Designing an antibody Fv against YhbS

Our target is YhbS, a putative N-acetyltransferase from Mucilaginibacter. The site we are looking at brings together helices, strands and loops, with hydrophobic side chains lying among many charged ones, most of them acidic. Everything said here about structures and binding comes from a prediction model, and none of it from a laboratory experiment.

Here is the target: MIIRIIEKTEYPKARKLCEACSYNGGLQDDDLVVMAEDDEFIGAVKICTEHGEKVLRGMQIDCARRRKGTGTLVLKFLRENIDRKDCYCIPYKHLKAFYGQIGFEEISPAGASCFLAERLTKYSANGLDVMVMKEKT

And here is the starting Fv: VH: EVQLQQSGAELVKAGASVKLSCPASGLKITYREMHWVKQRPEQGLEWIGRIIPHEGNTKFDPKFQGKATITADTSSNTAYLQLSSLTSEDTAVYYCARVNFWTLKYWGQGTTLTVSS VL: DIQMTQSSSSFSVSLGDRVTITCKATEDIRNQLAWYQQKPGSAPRLLISGASRLETGVPSRFSGSGSGKDYTLSITSLQTEDVATYYCQQYKSDLYTFGGGTKLEIK

Co-folded model of the target and the binder:
């Protein structure tokens, strides 16, 4: 299994791959993408810049592949290679310990920007059991 | 904390070569870009080039093609800049820098190179 | 290759001034622009990325704006510690390029 950061020169090809695989999250020029693969695509995460904030957003890891510990390996890779100070994420609450492994802590929505608080509200209104977390140090 | 602790000042004769070092701590350099930047006395910043250490993949400003070589040793977490056929135009401060996302977040203190005749 | 032009090499300024520094690219760089501050004898310091995103620890009197080819760095209520040289830098290409720099000097 190979875990790597996608180079910007690869973004035109990566965008086409995302479209072909029905990944609807998109890929913006300033996104940083970490991808896990072996013979096939396993999964990816990205750090986006949205309204001046850095937001960690997971892509789906293909459940049919069922690679135990892939998510942990990807997050540890991010920890070793990217300083994520003041990055946010909005994960499911049952994943609190998972993101906690790399330094994320749950915060009050009042402690996040209006943009993130509104996104939390939207997700919660759609029935998702999520929380806002912030990378401290 | 992330630190780039560049090697000390160098005084080198024209026509010789020099190799400057940039050991990094606090983050791995293996999969992220290490960059080098030149600044002549009283002049602006000039981008020299960068390396992605894992692949050995380099890019250079055309002005430095044939002048500069950038290498890295991932086991020591150190990037290197080698300059060949030194002239007085190579007298400058040389900075190493490490990206965090795509911008030069972490900078070394600079190494002063003086080329003597 | 993408060239970056800062039209003024220096400004004479007074404490408390609003200062605007401009930077122009030879092509659309889609906000992939950074601003650096450099004080004499020191390494550059990253202030702004993505044309407008302030780096952690940078005072809020600094701001960045612009799009396409044209970008600005603004300092409201100039302080003594802001006396420095300011560089823009594009990272749209993997061949990074800096502007020529703009030095602020107190009158």
């Amino acid at each position: 299994m190979i875990i790597r950061i996608i180079e910007k020169t690869e973004y035109p090809k990566a965008r086409k791959l995302c479209e072909a695989c029905s990944y609807n999250g998109g890929l913006q020029d300033d996104d940083l993408v970490v991808m896990a693969e072996d013979d096939e695509f396993i999964g990816a995460v990205k750090i986006c810049t949205e309204h001046g904030e850095k937001v960690l957003r997971g892509m789906q890891i293909d459940c049919a592949r069922r690679r135990k510990g892939t998510g942990t390996l990807v997050l540890k890779f991010l920890r070793e290679n990217i300083d994520r100070k003041d990055c946010y994420c909005i994960p499911y609450k049952h994943l609190k310990a998972f993101y906690g492994q790399i330094g994320f802590e749950e915060i009050s929505p009042a402690g996040a920007s209006c943009f993130l608080a509104e996104r939390l509200t939207k997700y919660s209104a759609n029935g998702l059991d999520v929380m806002v977390m912030k990378e401290k140090t | 904390e992330v630190q780039l602790q560049q090697s000390g000042a160098e005084l080198v004769k024209a026509g010789a070569s020099v190799k400057l070092s940039c050991p990094a701590s606090g983050l791995k350099i293996t999969y992220r870009e290490m960059h080098w930047v030149k600044q002549r006395p009283e002049q602006g910043l000039e981008w020299i080039g960068r390396i992605i250490p894992h692949e050995g993949n380099t890019k250079f400003d055309p002005k430095f093609q044939g002048k500069a070589t950038i290498t890295a040793d991932t086991s020591s977490n150190t990037a290197y800049l080698q300059l060949s056929s030194l002239t007085s135009e190579d007298t400058a401060v040389y900075y190493c820098a490490r990206v965090n996302f795509w911008t030069l977040k972490y900078w070394g203190q600079g190494t002063t190179l003086t080329v003597s005749s | 290759d993408i060239q970056m032009t800062q039209s003024s090499s220096s400004f004479s300024v007074s404490l408390g001034d609003r200062v605007t520094i401009t930077c122009k690219a030879t092509e659309d760089i889609r906000n992939q622009l950074a601003w650096y501050q450099q004080k004499p004898g020191s390494a550059p310091r990253l202030l702004i990325s993505g044309a407008s995103r302030l780096e952690t620890g940078v005072p809020s009197r600094f701001s960045g704006s612009g799009s396409g080819k044209d970008y600005t760095l603004s300092i409201t209520s100039l302080q003594t510690e802001d006396v420095a040289t300011y560089y823009c830098q594009q990272y749209k290409s993997d061949l990074y390029t800096f502007g020529g720099g703009t030095k602020l000097e107190i009158k």

We mark the antibody's heavy and light chain residues with H: and L:, and leave target residues without a prefix. Numbering runs sequentially along each chain. Each variant is compared with the baseline, meaning the best design so far.

1. We begin with L:R30L in CDR-L1, where the arginine forms a salt bridge with the target's D29. This edit is predicted to diminish binding sharply, and the model can no longer place the antibody reliably. Leucine has no charge to offer an aspartate, so the lost salt bridge is the likely cause. We keep the starting design.

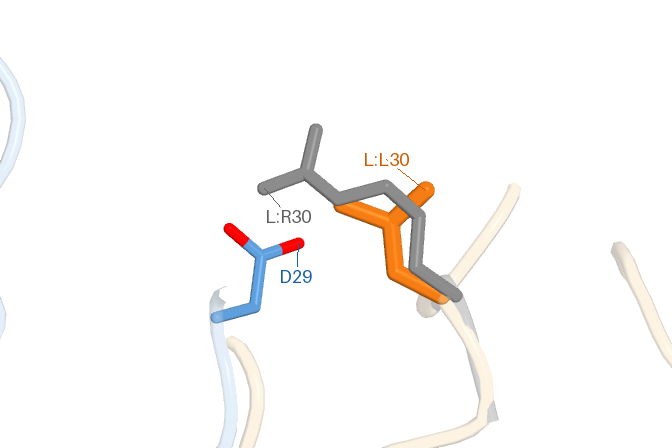
L:R30L beside D29, laid onto the baseline's pose, with the old side chain in gray, the new one in orange and the target in blue. Only one of the repeated predictions is pictured each time, with dashes for its possible hydrogen bonds; the description keeps to bonds found in a majority of the models.

2. Now take H:E33Q in CDR-H1. The glutamate has no lasting contact with the target. The change is predicted to boost binding, and it enters the baseline. The glutamine hydrogen-bonds to E7, which also gains a salt bridge with H:R32 and packing from H:W102, while H:E55 now lies near E10 instead of E7. Trading an acid for an amide of similar size probably removes repulsion and gives E7 a hydrogen-bond donor.

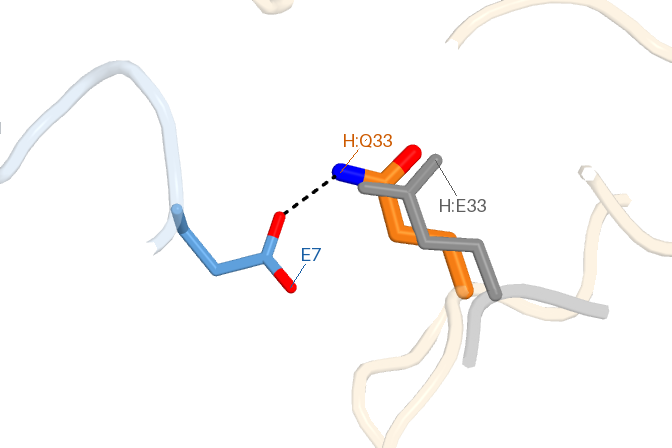
H:E33Q with the target's E7.

3. Next comes H:Y31H + H:R98L + H:F101W + L:R30Y. In the baseline, H:Y31 rests against F77 and N81, H:R98 hydrogen-bonds to the N81 backbone, and L:R30 pairs with D29. H:F101, in CDR-H3, sits among L32, I47, K54 and I82. Together the edits are predicted to diminish binding greatly, so we leave them behind. No dependable complex emerges. Losing L:R30 could be enough, as variant 1 suggests, but we cannot separate the effects.

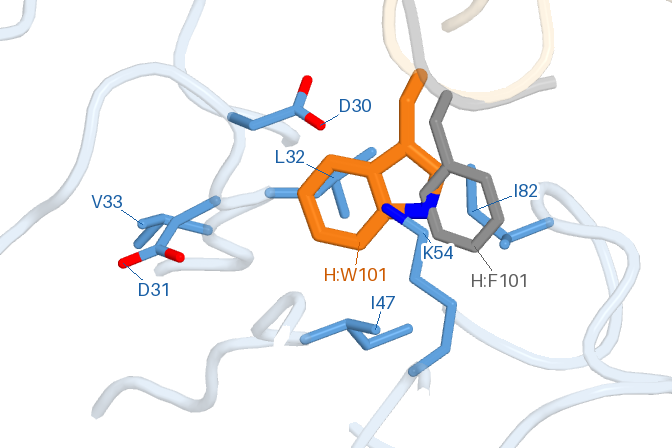
H:F101W overlaid on the baseline's pose, among target residues including L32, I47, K54 and I82.

4. Consider H:K28G + H:F101E + L:Q32L + L:Y91N. H:F101 occupies its largely hydrophobic patch, and L:Q32 hydrogen-bonds to K8. H:K28 only grazes E80 and N81, as L:Y91 does K8 and D30. This set is predicted to diminish binding severely and is dropped. The antibody's position becomes uncertain. A carboxylate beside L32 and I47 would plausibly be costly, as would losing the bond to K8.

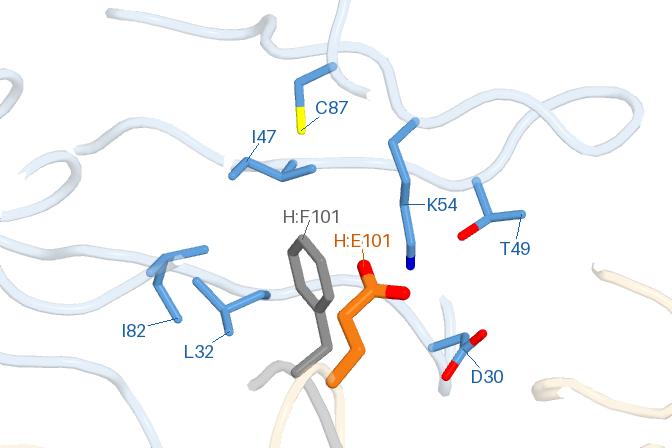
H:F101E on the baseline's pose, with L32, I47, K54, I82 and nearby target residues.

5. With H:Y106W, we change a CDR-H3 tyrosine that hydrogen-bonds to D83. Predicted binding stays about the same, and the baseline keeps its tyrosine. The tryptophan lies against D83 without that bond, while H:K105 gains a salt bridge to D83 and the L:Y91 backbone bonds to K8. The gains may simply offset the loss.

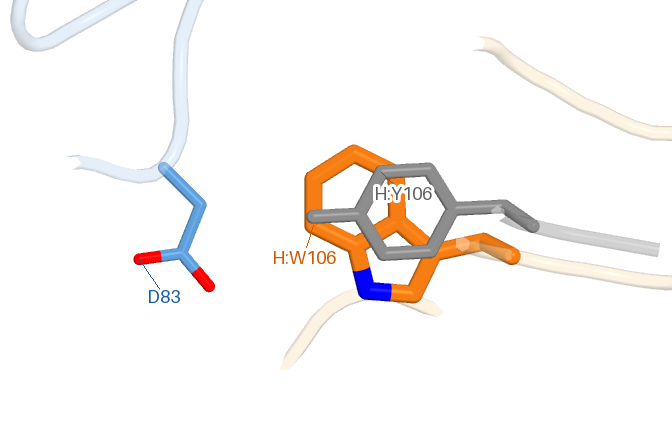
H:Y106W next to the target's D83.

6. What about H:R98T + H:F101Y + H:W102F + L:Y91L? H:W102 packs against E7, K8 and D30 and hydrogen-bonds to the D31 backbone. H:R98 holds the N81 backbone, H:F101 meets the hydrophobic patch, and L:Y91 brushes K8 and D30. The combination is predicted to diminish binding steeply, and the baseline stands. We have no trustworthy structure to inspect, but phenylalanine lacks tryptophan's ring NH and threonine lacks arginine's reach, so the bonds to the target's backbone may be lost.

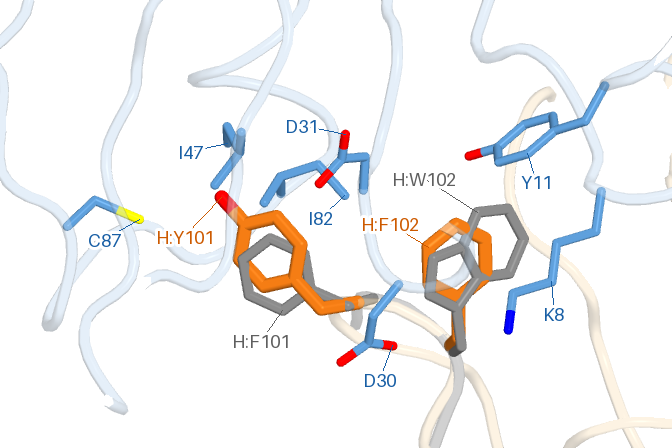
H:F101Y + H:W102F laid onto the baseline's pose, near target residues including K8, D30, D31, I47 and I82.

7. We turn to H:R98H + H:W102N + H:Y106R + L:D94Y. The original heavy chain residues hydrogen-bond to the N81 backbone, the D31 backbone and D83, respectively, while L:D94 lightly touches T9. This variant is predicted to diminish binding by a wide margin and is set aside. The model finds no convincing arrangement. Asparagine cannot cover the surface that tryptophan does, which is one possible cause among several.

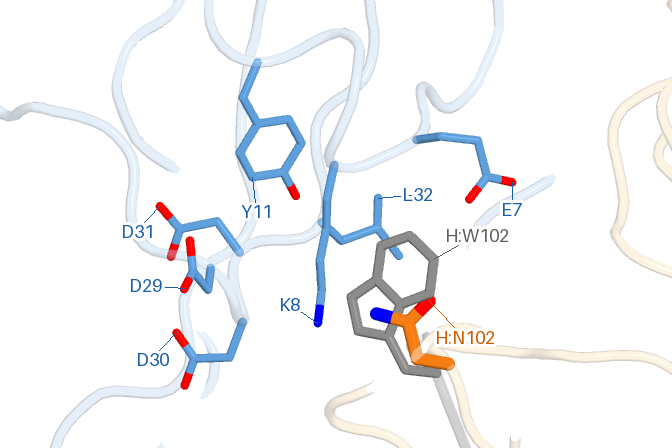
H:W102N with target residues including E7, K8, D30, D31 and L32.

8. In H:Y106D + L:R30K + L:R53L + L:Y91I, we replace the partners of D83 and D29, along with the lightly engaged L:Y91. We also replace L:R53, which forms a salt bridge with D30 and lies against T49 and the similarly charged K54. The edits are predicted to diminish binding heavily, and none is kept. With no reliable placement, we can only suspect electrostatics: an acid arrives beside D83 while a positive charge leaves D30.

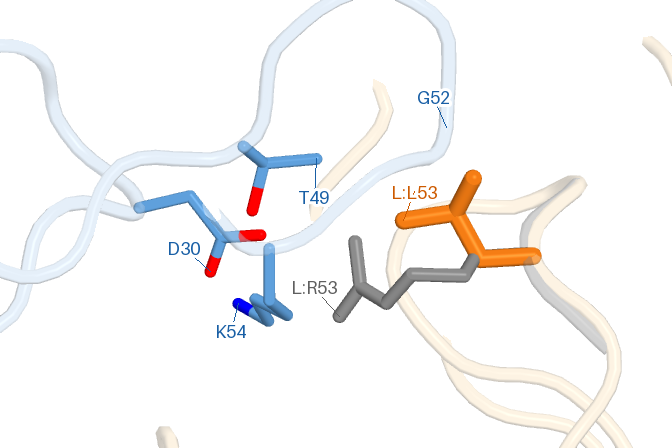
L:R53L overlaid on the baseline's pose, with the target's D30, T49, G52 and K54.

9. Now look at H:R32K. This CDR-H1 arginine lies against I5 and I82 and forms a salt bridge with E7. Lysine here is predicted to diminish binding drastically, so arginine stays. The model cannot settle on a complex. Since the charge is unchanged, arginine's reach and its flat, hydrogen-bonding guanidinium group probably matter.

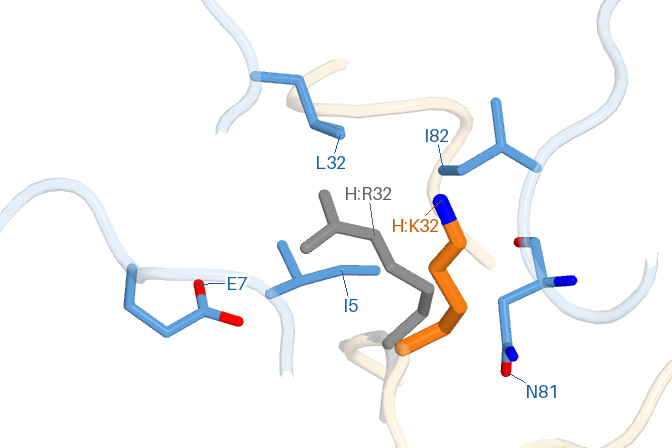
H:R32K on the baseline's pose, with the target's I5, E7, L32, N81 and I82.

10. One position earlier, H:Y31D replaces the ring that rests on F77 and N81 in a target helix. The edit is predicted to diminish binding strongly and is not carried forward. Aspartate still touches F77 but loses N81, and H:E55 is no longer close to E10. A short, charged side chain probably covers this helix face poorly and is costly to shield from water.

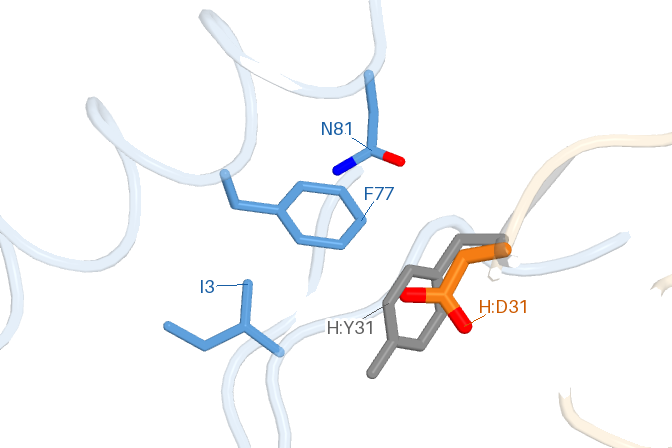
H:Y31D with the target's I3, F77 and N81.

11. Our next variant is H:Y31F + H:R32I + H:W102Y + L:R53I. H:Y31 contacts F77 and N81, the arginines pair with E7 and D30, respectively, and H:W102 spans E7, K8, D30 and D31. These changes are predicted to diminish binding greatly, leaving the baseline in place. The complex is too uncertain to read. Removing the salt bridges is a reasonable suspect, especially given how sensitive H:R32 is in variant 9.

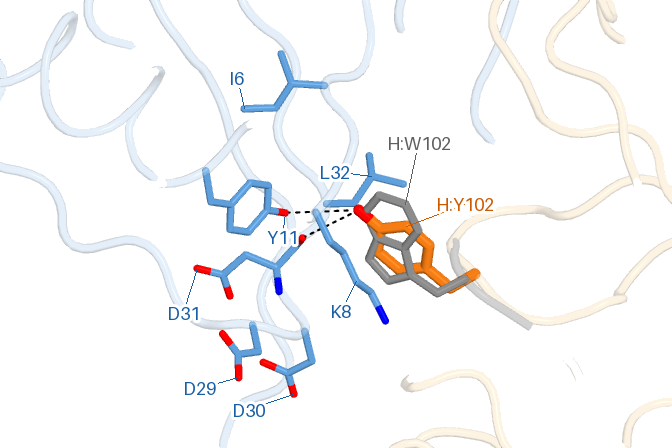
H:W102Y among target residues including K8, D30, D31 and L32.

12. Here is H:F101Y by itself, at the ring surrounded by L32, I47, K54 and I82. It is predicted to boost binding, and we carry it forward. Tyrosine preserves that packing and also touches and hydrogen-bonds to D86, which loses its bond with L:T56. Elsewhere, H:L27 gains contact with I82, H:R32 with N81, and H:W102 with L32. The ring seems to satisfy the hydrophobic patch while the hydroxyl reaches its polar rim. Notice that variant 6 contains this same edit, where the accompanying changes hide its benefit.

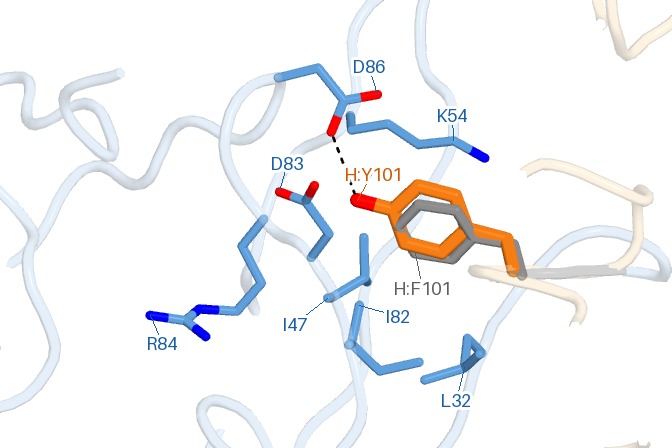
H:F101Y with target residues including L32, I47, K54, I82 and D86.

13. We move to H:Y31H + H:E55D + L:D94E + L:Y96R. In this baseline, H:Y31 rests on F77 and N81, H:E55 sits near the like-charged E10, L:D94 packs against T9, and L:Y96 has no persistent partner. The set is predicted to boost binding, so all four edits join the baseline. Histidine keeps F77 and N81, L:E94 keeps T9, and neither H:D55 nor L:R96 makes a steady contact. H:R32 loses its contact with N81. The shorter acid at H:55 may ease repulsion from E10, but no edit can take the credit alone.

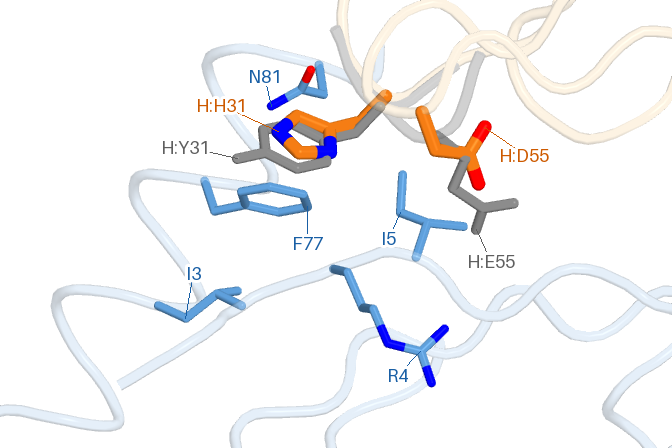
H:Y31H + H:E55D with the target's I3, R4, I5, F77 and N81.

14. Take L:Y91I in CDR-L3, where the tyrosine now hydrogen-bonds to D30. Binding is predicted to be essentially unchanged, and we retain tyrosine. Isoleucine only skims K8, while L:R53 gains a hydrogen bond to the G52 backbone. The bond to D30 may contribute little, or the new one may compensate.

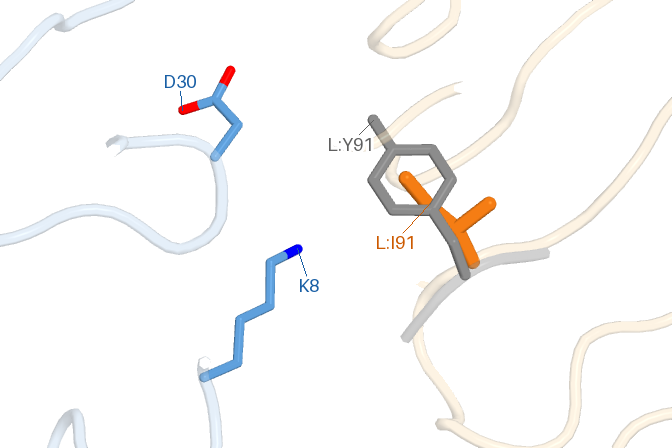
L:Y91I with the target's K8 and D30.

15. Now consider H:L27I + H:Q33M + H:R98Y + L:Y91W. H:L27 lies against N81 and I82, and the others hydrogen-bond to E7, the N81 backbone and D30, respectively. The variant is predicted to diminish binding sharply and is not adopted. Those hydrogen bonds disappear, H:I27 only grazes N81, H:K28 loses its packing and backbone bond with E80, and H:Y101 loses its bond to D86. L:W91 does pack against K8 and D30, and L:R53 against T9, but this apparently cannot replace the polar network.

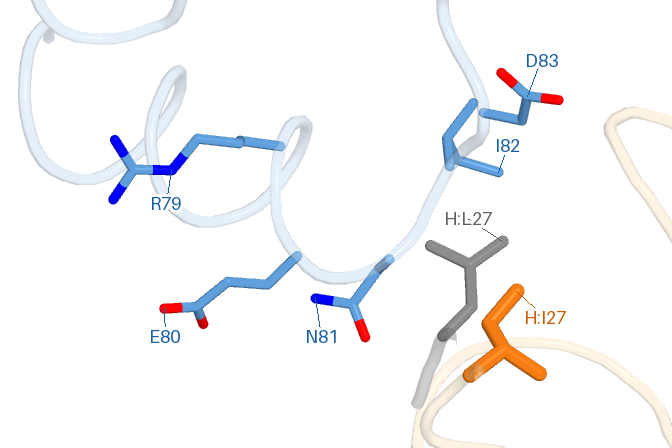
H:L27I beside the target's R79, E80, N81, I82 and D83.

Our best design, then, is variant 13: VH: EVQLQQSGAELVKAGASVKLSCPASGLKITHRQMHWVKQRPEQGLEWIGRIIPHDGNTKFDPKFQGKATITADTSSNTAYLQLSSLTSEDTAVYYCARVNYWTLKYWGQGTTLTVSS VL: DIQMTQSSSSFSVSLGDRVTITCKATEDIRNQLAWYQQKPGSAPRLLISGASRLETGVPSRFSGSGSGKDYTLSITSLQTEDVATYYCQQYKSELRTFGGGTKLEIK

It carries H:Y31H + H:E33Q + H:E55D + H:F101Y + L:D94E + L:Y96R. Together these edits are predicted to boost binding greatly over the start, and the interface is modelled with confidence.

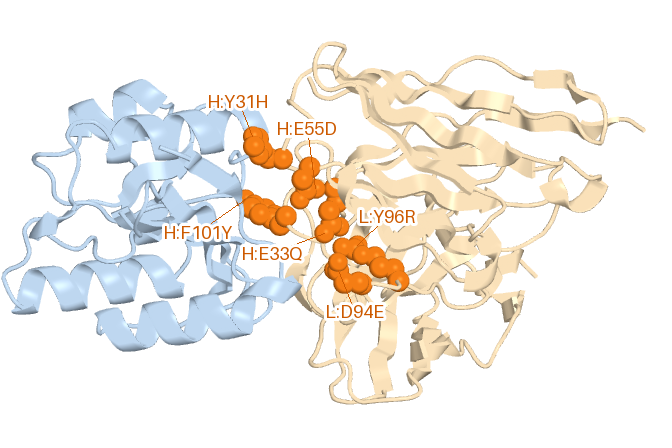
The whole final complex, with the target in pale blue, the binder in pale orange and the side chains that differ from the start as orange spheres.

So what does this target want from a binder? In CDR-H3, the predictions favor tyrosine at H:101, with its ring against L32, I47 and I82 and a hydrogen bond to D86. Around E7 they favor arginine at H:32 and neutral glutamine at H:33. They also favor arginine at L:30 opposite D29, and a ring, tyrosine or histidine, at H:31 against F77 and N81.

The best model also holds the target's backbone through H:K28, H:R98, H:N100 and H:W102. These look worth preserving, although none is edited alone. There is more freedom at H:106, which tolerates tryptophan, and at L:91, which tolerates isoleucine.

What the predictions disfavor is an acid at H:31 or H:33, lysine at H:32, and leucine at L:30. They also argue against replacing several hydrogen-bonding or salt-bridging residues at once. The favored binder keeps its aromatic packing and meets the surrounding acids with hydrogen-bond donors and well-placed arginines.